# Designing a minibinder against a DUF4412 protein, round by round

An arginine sits on a loop of our target, offering a positive charge at a site otherwise rich in hydrophobic side chains. The target is a DUF4412 domain-containing protein from Hyphomicrobiales, possibly just one domain of it, and the binder has 79 residues. All structures and binding outcomes here are computed predictions, and none has been measured.

Target sequence: MALWASLVPALGQDRGFVLFGHRDFEMDAVQGDGGKMVRLRYLAEKRMLRIEALDGSDQVMLRDLAQGDVLILVAEGQRGVYGTRARPILGSNVVPGDETREVAGETCRDARVNGATICLANDGIPLVMEEGNVPVRAIRLLRQTQNPALFAPPRDAKILPLPRSAQTAPTAPP

Starting binder: MLSSLTEILLKLAFPDQQLIPQESYSLDDVEYSVFKGHNPEDDEDIPIIVFERKRPNGNYTVVGILALDDDEEVEYFEI

Modelled complex:
Amino acid sequence: MALWASLVPALGQDRGFVLFGHRDFEMDAVQGDGGKMVRLRYLAEKRMLRIEALDGSDQVMLRDLAQGDVLILVAEGQRGVYGTRARPILGSNVVPGDETREVAGETCRDARVNGATICLANDGIPLVMEEGNVPVRAIRLLRQTQNPALFAPPRDAKILPLPRSAQTAPTAPP
Amino acid sequence: MLSSLTEILLKLAFPDQQLIPQESYSLDDVEYSVFKGHNPEDDEDIPIIVFERKRPNGNYTVVGILALDDDEEVEYFEI
């Protein structure tokens, strides 16, 4: 291996852009003007998201981007956990566009990320997510260390079975 | 359709998917919505099913979610 290769920045050489980036952050986001608001926290060392409803409910979702787990901490004092496994998001195929925006005091660039349209800050933080309805956009961003304890269910949480109606839901794609 | 709060949560949880609404169903106090999760890097779409319960105040709370990769059964996260 040539010494020169070890000195070159690895941009694009290590499987491209990392969605959500490599730094902890906290973000408030809304859908549309005056819409519902959530708080997103990111623990970079484990690539985990915590998504909190800010509507007075206790609802929280934990998303493990590396392992693929999705956990829902239900409103009953977060004492119950529903879970499923989704696909891991270890790297991303990012196709950058030309358009930039100013969102929550940050510059972001529109991009296609695995078929989705996202406006990404330079360090991978998604500030606008467009698909279907009115976009979800950041209104406040803090690049701030996150408490790892927030990214696990409470110690006394119970794994809940799906509701009976969920156990009979269709399993075949339409 | 999903409540707007649930839609925000879903968009943030599956940022790599185009979520194409399919059908919605109701059973008792639970409403579930089926999406086709599309990623052009994949050969197949993945069904994503979200289950909501209507609260007494009229709002909805998510009470389940399934991502059915290749029709495999859902694995629960163990603590």
């Amino acid at each position: 291996m040539a010494l020169w290769a070890s000195l070159v920045p690895a941009l694009g050489q290590d499987r491209g852009f990392v969605l959500f980036g490599h730094r902890d952050f906290e973000m408030d986001a809304v859908q549309g003007d005056g819409g519902k608001m959530v708080r997103l926290r990111y623990l970079a060392e484990k690539r985990m998201l915590r998504i909190e409803a800010l509507d007075g409910s206790d609802q929280v979702m934990l998303r493990d981007l590396a392992q693929g787990d999705v956990l829902i901490l239900v409103a009953e004092g977060q004492r119950g956990v529903y879970g499923t496994r989704a696909r891991p998001i270890l790297g991303s195929n990012v196709v950058p566009g030309d358009e930039t925006r100013e969102v929550a005091g940050e510059t972001c660039r529109d991009a296609r990320v695995n078929g989705a349209t996202i406006c990404l800050a330079n360090d991978g933080i998604p500030l606008v997510m467009e698909e279907g309805n009115v976009p979800v956009r950041a209104i406040r961003l803090l690049r701030q260390t996150q408490n790892p304890a927030l990214f696990a269910p409470p110690r006394d949480a119970k794994i809940l079975p799906l509701p009976r109606s969920a156990q009979t839901a269709p399993t075949a794609p339409p | 359709m999903l409540s707007s709060l649930t839609e925000i949560l879903l968009k943030l949880a599956f940022p790599d998917q185009q979520l194409i609404p399919q059908e919605s169903y109701s059973l008792d106090d639970v409403e579930y919505s089926v999406f086709k999760g599309h990623n052009p890097e994949d050969d197949e779409d993945i069904p994503i099913i979200v289950f909501e319960r209507k609260r007494p105040n009229g709002n909805y709370t998510v009470v389940g979610i399934l991502a059915l990769d290749d029709d495999e059964e859902v694995e629960y996260f163990e603590i």

That arginine is the target's Arg87, initially paired with binder Asp42. The binder's first helix lies against target strand residues including Val38 and Ile51, while its fourth strand runs past target Gln59, Ile72 and Thr84. Each round makes substitutions in the current lead, the best design so far, and is compared with it.

## Round 1: Gln22Phe

Does Gln22Phe weaken predicted binding?

Result: No, it looks unaffected.

Gln22, in the binder's first strand, rests against target Pro174, whereas phenylalanine finds no steady partner. That contact seems dispensable, and the starting design remains the lead.

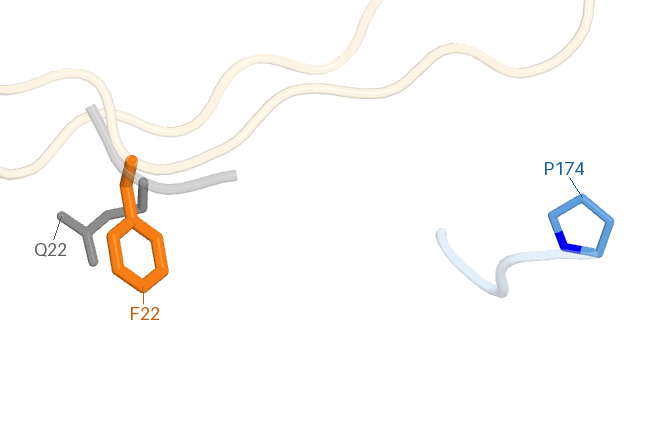
Gln22Phe near target Pro174, with the old side chain gray, the new one orange and target residues blue. The close-ups each come from a single predicted structure, whose polar contacts are dashed; the discussion ignores those that don't recur across predictions.

## Round 2: Ala13Phe and Tyr25Pro

Up, down or flat: where do Ala13Phe and Tyr25Pro send predicted binding?

Result: Down.

In the lead, the backbone of helix residue Ala13 hydrogen-bonds to target Arg63, and Tyr25 lies against target Pro170. The variant cannot be placed reliably. Phenylalanine might crowd the helix, or proline might disrupt the first strand, but the pair cannot be separated.

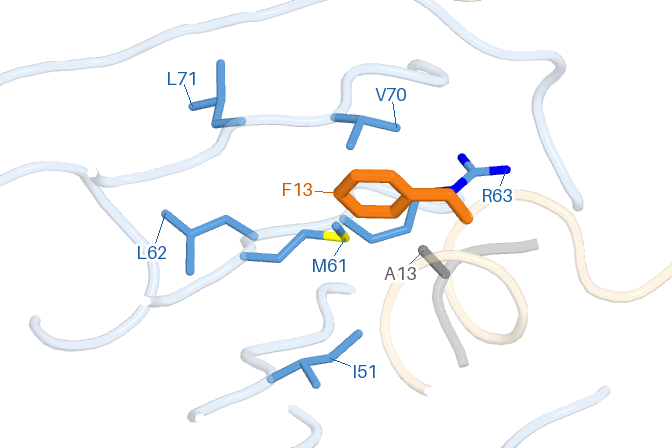
Ala13Phe laid onto the earlier pose, near target Met61, Arg63 and Val70.

## Round 3: Pro15Met

Is Pro15Met predicted to harm or help the complex?

Result: Neither; it is roughly neutral.

Pro15, in the loop after the binder's helix, touches target Leu19, Phe20 and Ile89. Methionine keeps Phe20 and reaches Ile118 and Met129 instead of the others. One hydrophobic fit apparently replaces another, and the lead keeps its proline.

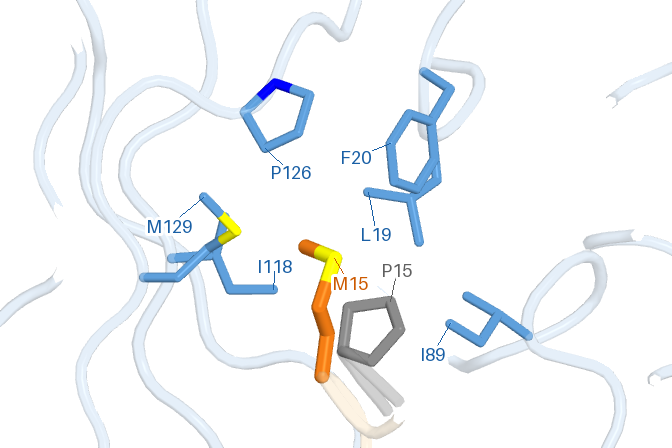
Pro15Met among target Leu19, Phe20, Ile89, Ile118 and Met129.

## Round 4: Phe51Asn and Phe77Tyr

Assume Phe51Asn and Phe77Tyr are introduced. Is binding predicted to drop?

Result: No, it should stay level.

In the binder's third strand, Phe51 covers target Ala166 and Ala169, while asparagine only grazes Ala166. Loop residue 77 trades target Asp69 and Leu71 for Pro161. Binder Glu75 also loses its salt bridge to target Arg85, suggesting that pairing is expendable. Neither substitution is kept.

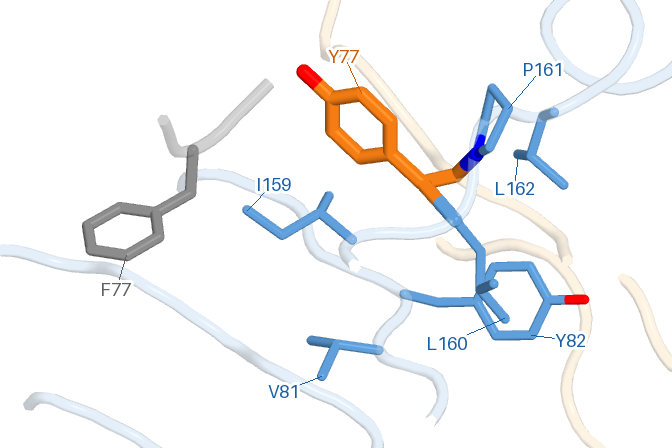
Phe77Tyr near target Ile159, Pro161 and Leu162, with the old binder laid onto the new pose.

## Round 5: Ser4Lys and Val30Leu

Is Ser4Lys with Val30Leu predicted to be affinity-enhancing, affinity-reducing or neutral?

Result: Affinity-reducing.

Helix residue Ser4 only brushes target Gln31 and Lys36, as strand residue Val30 does target Pro163 and Ser165. The variant's placement is uncertain. A new lysine might repel target Lys36, though such light contacts explain little.

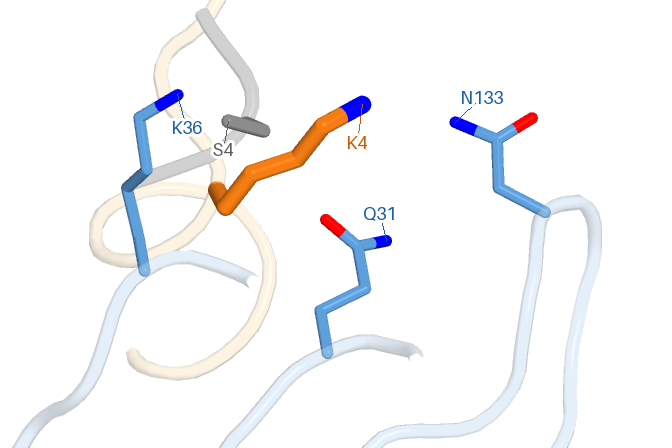
Ser4Lys laid onto the earlier pose, near target Gln31, Lys36 and Asn133.

## Round 6: Gln17Glu and Glu75Thr

True or false: Gln17Glu with Glu75Thr makes a weaker predicted binder.

Result: True.

Binder loop residue Gln17 has no steady partner, while Glu75 pairs with target Arg85. No dependable pose emerges. Threonine cannot form that salt bridge, but round 4 lost it without penalty, so the bridge is an incomplete explanation.

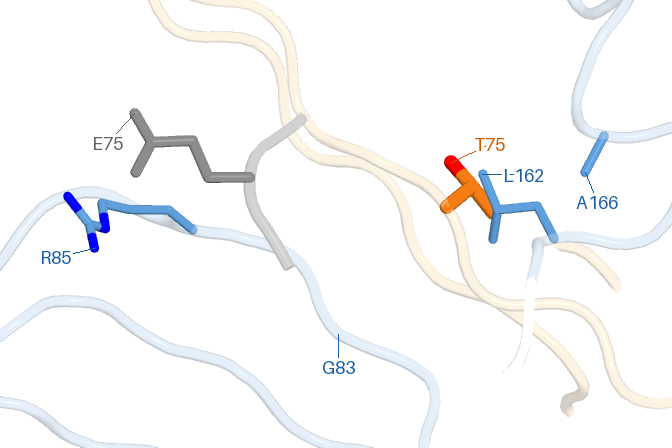
Glu75Thr laid onto the earlier pose, near target Arg85, Leu162 and Ala166.

## Round 7: Ile8Trp and Leu27Tyr

Do Ile8Trp and Leu27Tyr weaken predicted binding?

Result: No, it looks about the same.

Helix residue Ile8 touches target Gln31, Lys36, Val38 and Val136. In a different pose, tryptophan gives up Lys36 and Val38, reaches Ile51, Met61 and Val134, and hydrogen-bonds to the Glu131 backbone. Binder residue 27 loses target Ser165. The rearrangement brings no net gain, so the lead stands.

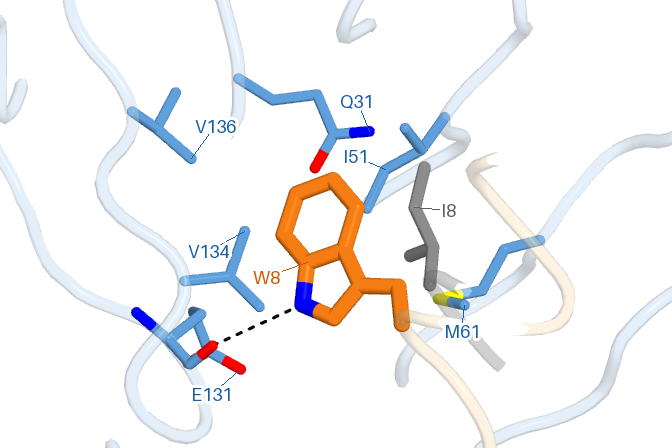
Ile8Trp near target Ile51, Met61 and Glu131, with the old binder laid onto the new pose.

## Round 8: Gln17Glu and Val62Ser

Up, down or flat: how does predicted binding respond to Gln17Glu with Val62Ser?

Result: Down.

Val62, in the binder's fourth strand, hydrogen-bonds through its backbone to target Gln59 and nestles against Ile72. Serine is less hydrophobic and less suited to a strand, which could explain why no reliable pose is found. However, the change at Gln17, which has no steady contact, may also contribute.

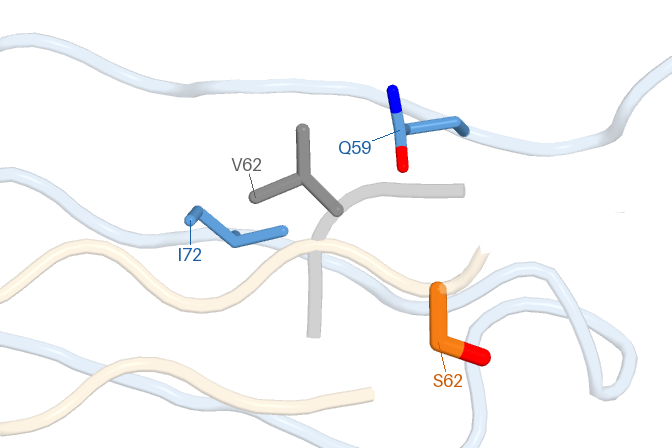
Val62Ser laid onto the earlier pose, beside target Gln59 and Ile72.

## Round 9: Gln17Phe and Ile65Gln

Are Gln17Phe and Ile65Gln predicted to harm or help the complex?

Result: Harm it.

Ile65, further along the binder's fourth strand, sits against target Ile72 and Thr84. A polar glutamine may suit that surface poorly, and phenylalanine may disturb the loop at binder position 17. The variant's pose is too uncertain to say.

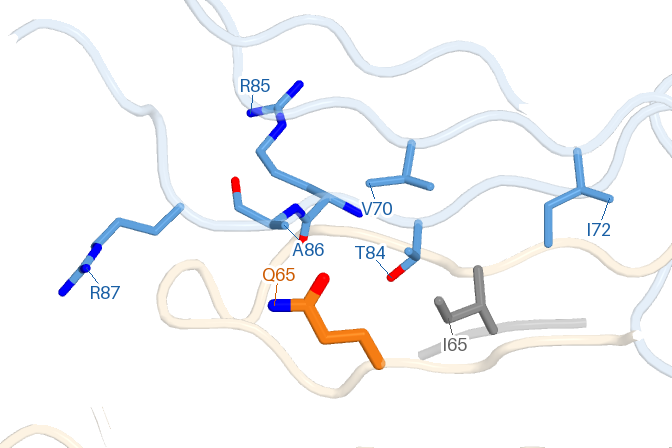
Ile65Gln laid onto the earlier pose, near target Val70, Ile72 and Thr84.

## Round 10: Leu5Gly and Lys11Glu

Suppose Leu5Gly and Lys11Glu go in. Is binding predicted to drop?

Result: Yes, it is.

On the binder's helix, Leu5 touches target Lys36 and Ala53, and Lys11 hydrogen-bonds to the backbone of target Glu131 and Val134. The model cannot confidently seat the variant. Glycine removes packing and tends to loosen helices, while glutamate brings negative charge near Glu131. Either could be responsible.

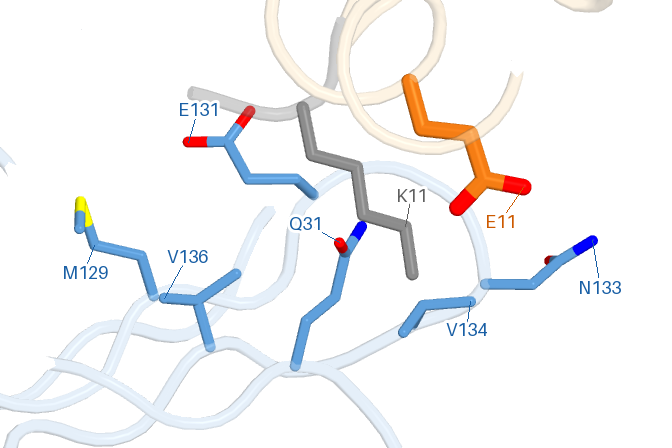
Lys11Glu near target Met129, Glu131 and Val134.

## Round 11: Leu9Phe and Leu27Val

Is Leu9Phe with Leu27Val predicted to be affinity-enhancing, affinity-reducing or neutral?

Result: Affinity-enhancing.

Helix residue Leu9 touches target Ile51, while phenylalanine extends to Val38, Gln59 and Met61 as well. Valine at binder position 27 retains target Ser165, and binder Asp16 gains a hydrogen bond to target Asn114. The ring plausibly fills the hydrophobic surface better, though it is not tested alone. Both substitutions enter the new lead.

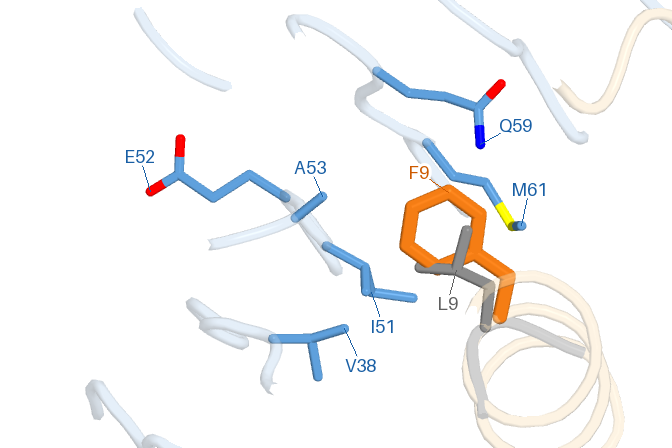
Leu9Phe among target Val38, Ile51, Gln59 and Met61.

## Round 12: Gln17Tyr and Ala67Tyr

True or false: Gln17Tyr with Ala67Tyr weakens predicted binding.

Result: True.

In the current lead, Gln17 skims target Ala116 and Glu131, and fourth-strand Ala67 touches target Ala86. With both tyrosines, there is no trustworthy pose. A large ring may fit badly at either site.

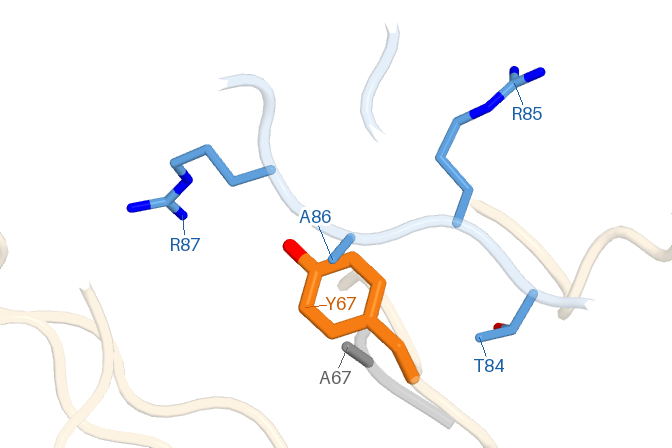
Ala67Tyr beside target Thr84, Arg85, Ala86 and Arg87.

## Round 13: Lys11Tyr and Asp16Tyr

Do Lys11Tyr and Asp16Tyr weaken predicted binding?

Result: Yes, by a large margin.

Binder Lys11 bonds to the backbone of target Glu131 and Val134, while loop residue Asp16 touches target Ile89 and hydrogen-bonds to Asn114. The variant has no convincing placement. Swapping both charged side chains for bulky rings probably disrupts these polar anchors.

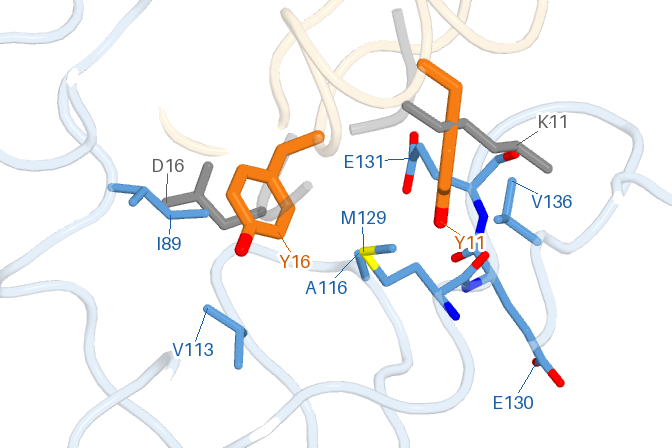
Lys11Tyr and Asp16Tyr near target Ile89, Val113, Met129 and Glu131.

## Round 14: Asp16Leu

Up, down or flat: what does Asp16Leu do to predicted binding?

Result: Down.

Leucine touches target Val113 and Asn114 but loses Ile89 and the aspartate's hydrogen bond to Asn114. The pose shifts, and the binder's helix loses contacts with target Gln31, Lys36 and Val134. This lone substitution suggests that Asp16 helps position the binder in a way hydrophobic packing does not replace.

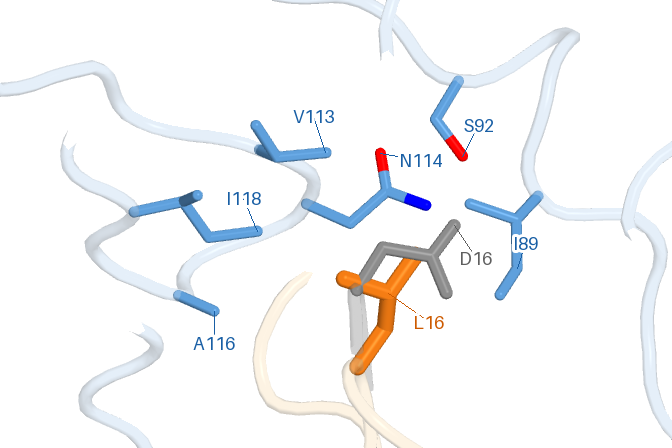
Asp16Leu near target Ile89, Val113 and Asn114.

## Round 15: Thr61Ile and Ala67Asp

Are Thr61Ile and Ala67Asp predicted to harm or help the complex?

Result: Help it, greatly.

Both lie in the binder's fourth strand. Isoleucine settles against target Gln59, which threonine only grazed. Where alanine touched target Ala86, aspartate forms a salt bridge with Arg87. The pose shifts, bringing binder Phe9 onto target Val60 and Ile72, and binder Lys11 onto Met129 as its Val134 bond is lost. Charge pairing and improved packing may both contribute, and both substitutions are carried forward.

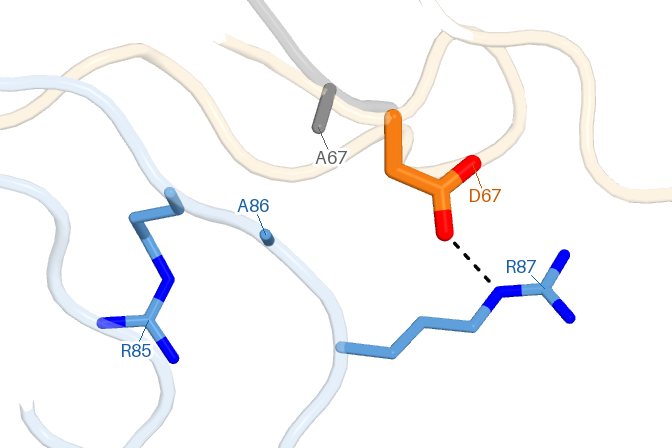
Ala67Asp beside target Arg85, Ala86 and Arg87.

## Round 16: Gln18Lys

Assume Gln18Lys is introduced. Is binding predicted to drop?

Result: No, it is predicted to rise.

This first-strand residue keeps its backbone hydrogen bond with target Gly115, and elsewhere binder Arg53 gains a salt bridge with target Glu76. Lysine might complement nearby target Glu130, but its own contacts do not explain the gain. It joins the lead.

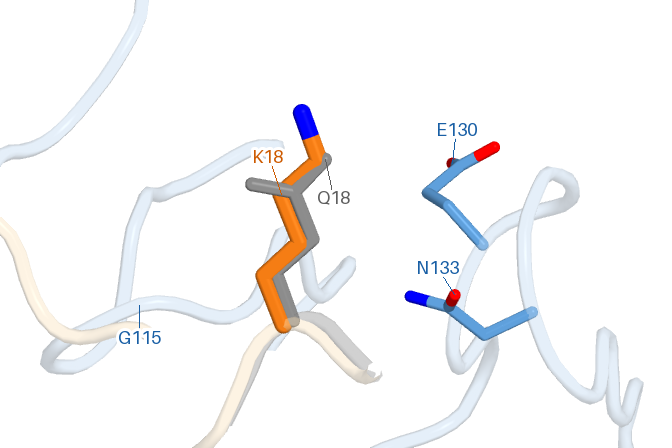
Gln18Lys near target Gly115, Glu130 and Asn133.

## Round 17: Lys11Gln and Gln17Glu

Is Lys11Gln with Gln17Glu predicted to be affinity-enhancing, affinity-reducing or neutral?

Result: Strongly affinity-reducing.

Binder residue 11 trades packing against target Met129 for hydrogen bonds to Gln31 and the backbone of Glu131 and Val134. Residue 17, previously skimming target Gly115 and Ala116, forms a salt bridge with Arg87. But the pose shifts: binder Glu7 loses target Gln31, Phe9 loses Ile72, and Asp16 loses its backbone bond to Gly115. The new polar contacts seem to come at the expense of a better arrangement.

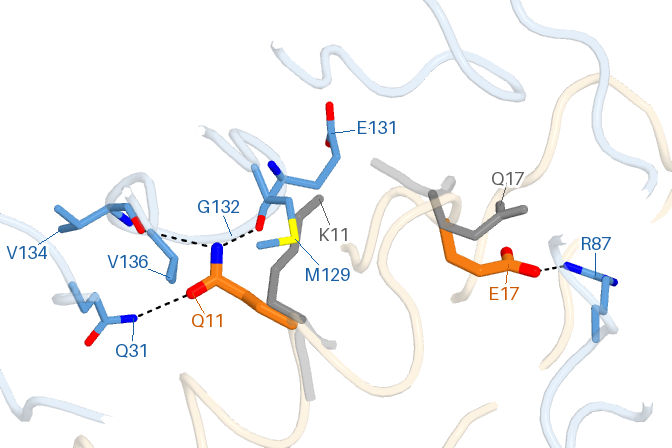
Lys11Gln and Gln17Glu near target Gln31, Arg87, Met129 and Glu131.

## What this target wants

The best design comes from round 16 and carries Leu9Phe, Gln18Lys, Leu27Val, Thr61Ile and Ala67Asp. Its interface is confidently modelled, and it is predicted to bind far better than the start.

Final binder: MLSSLTEIFLKLAFPDQKLIPQESYSVDDVEYSVFKGHNPEDDEDIPIIVFERKRPNGNYIVVGILDLDDDEEVEYFEI

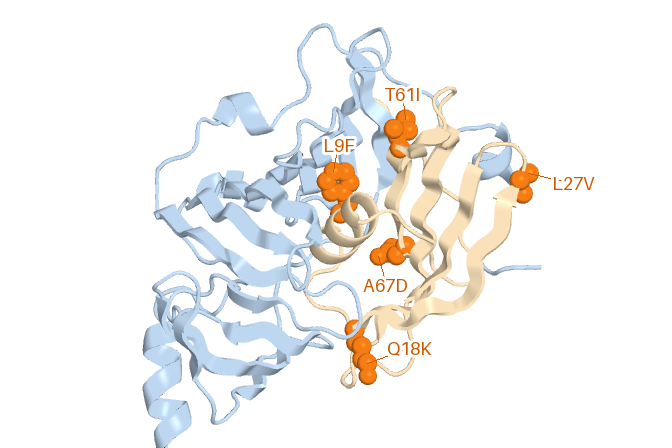
The final complex, with the target pale blue, the binder pale orange and side chains that differ from the start as orange spheres.

The predictions favor a hydrophobic helix face, with binder Ile8, Phe9 and Leu12 covering target Val38, Ile51, Met61 and Met129. On the fourth strand, they favor branched hydrophobic residues at 61 and 62, against target Gln59 and Ile72, and aspartate at 67, facing Arg87. The substitutions at 9, 61 and 67 all arrived in pairs, so their individual shares are uncertain.

The clearest single-position evidence supports binder Asp16, bonded to target Asn114, and lysine at 18. Binder positions 15 and 22 tolerate the swaps tried.

The predictions discourage replacing binder Lys11 or Gln17, putting large rings at 13, 16 or 67, and making 62 or 65 polar, although all of these were tested alongside other changes. They also caution against adding a hydrogen bond or salt bridge that pulls the binder away from its existing contacts.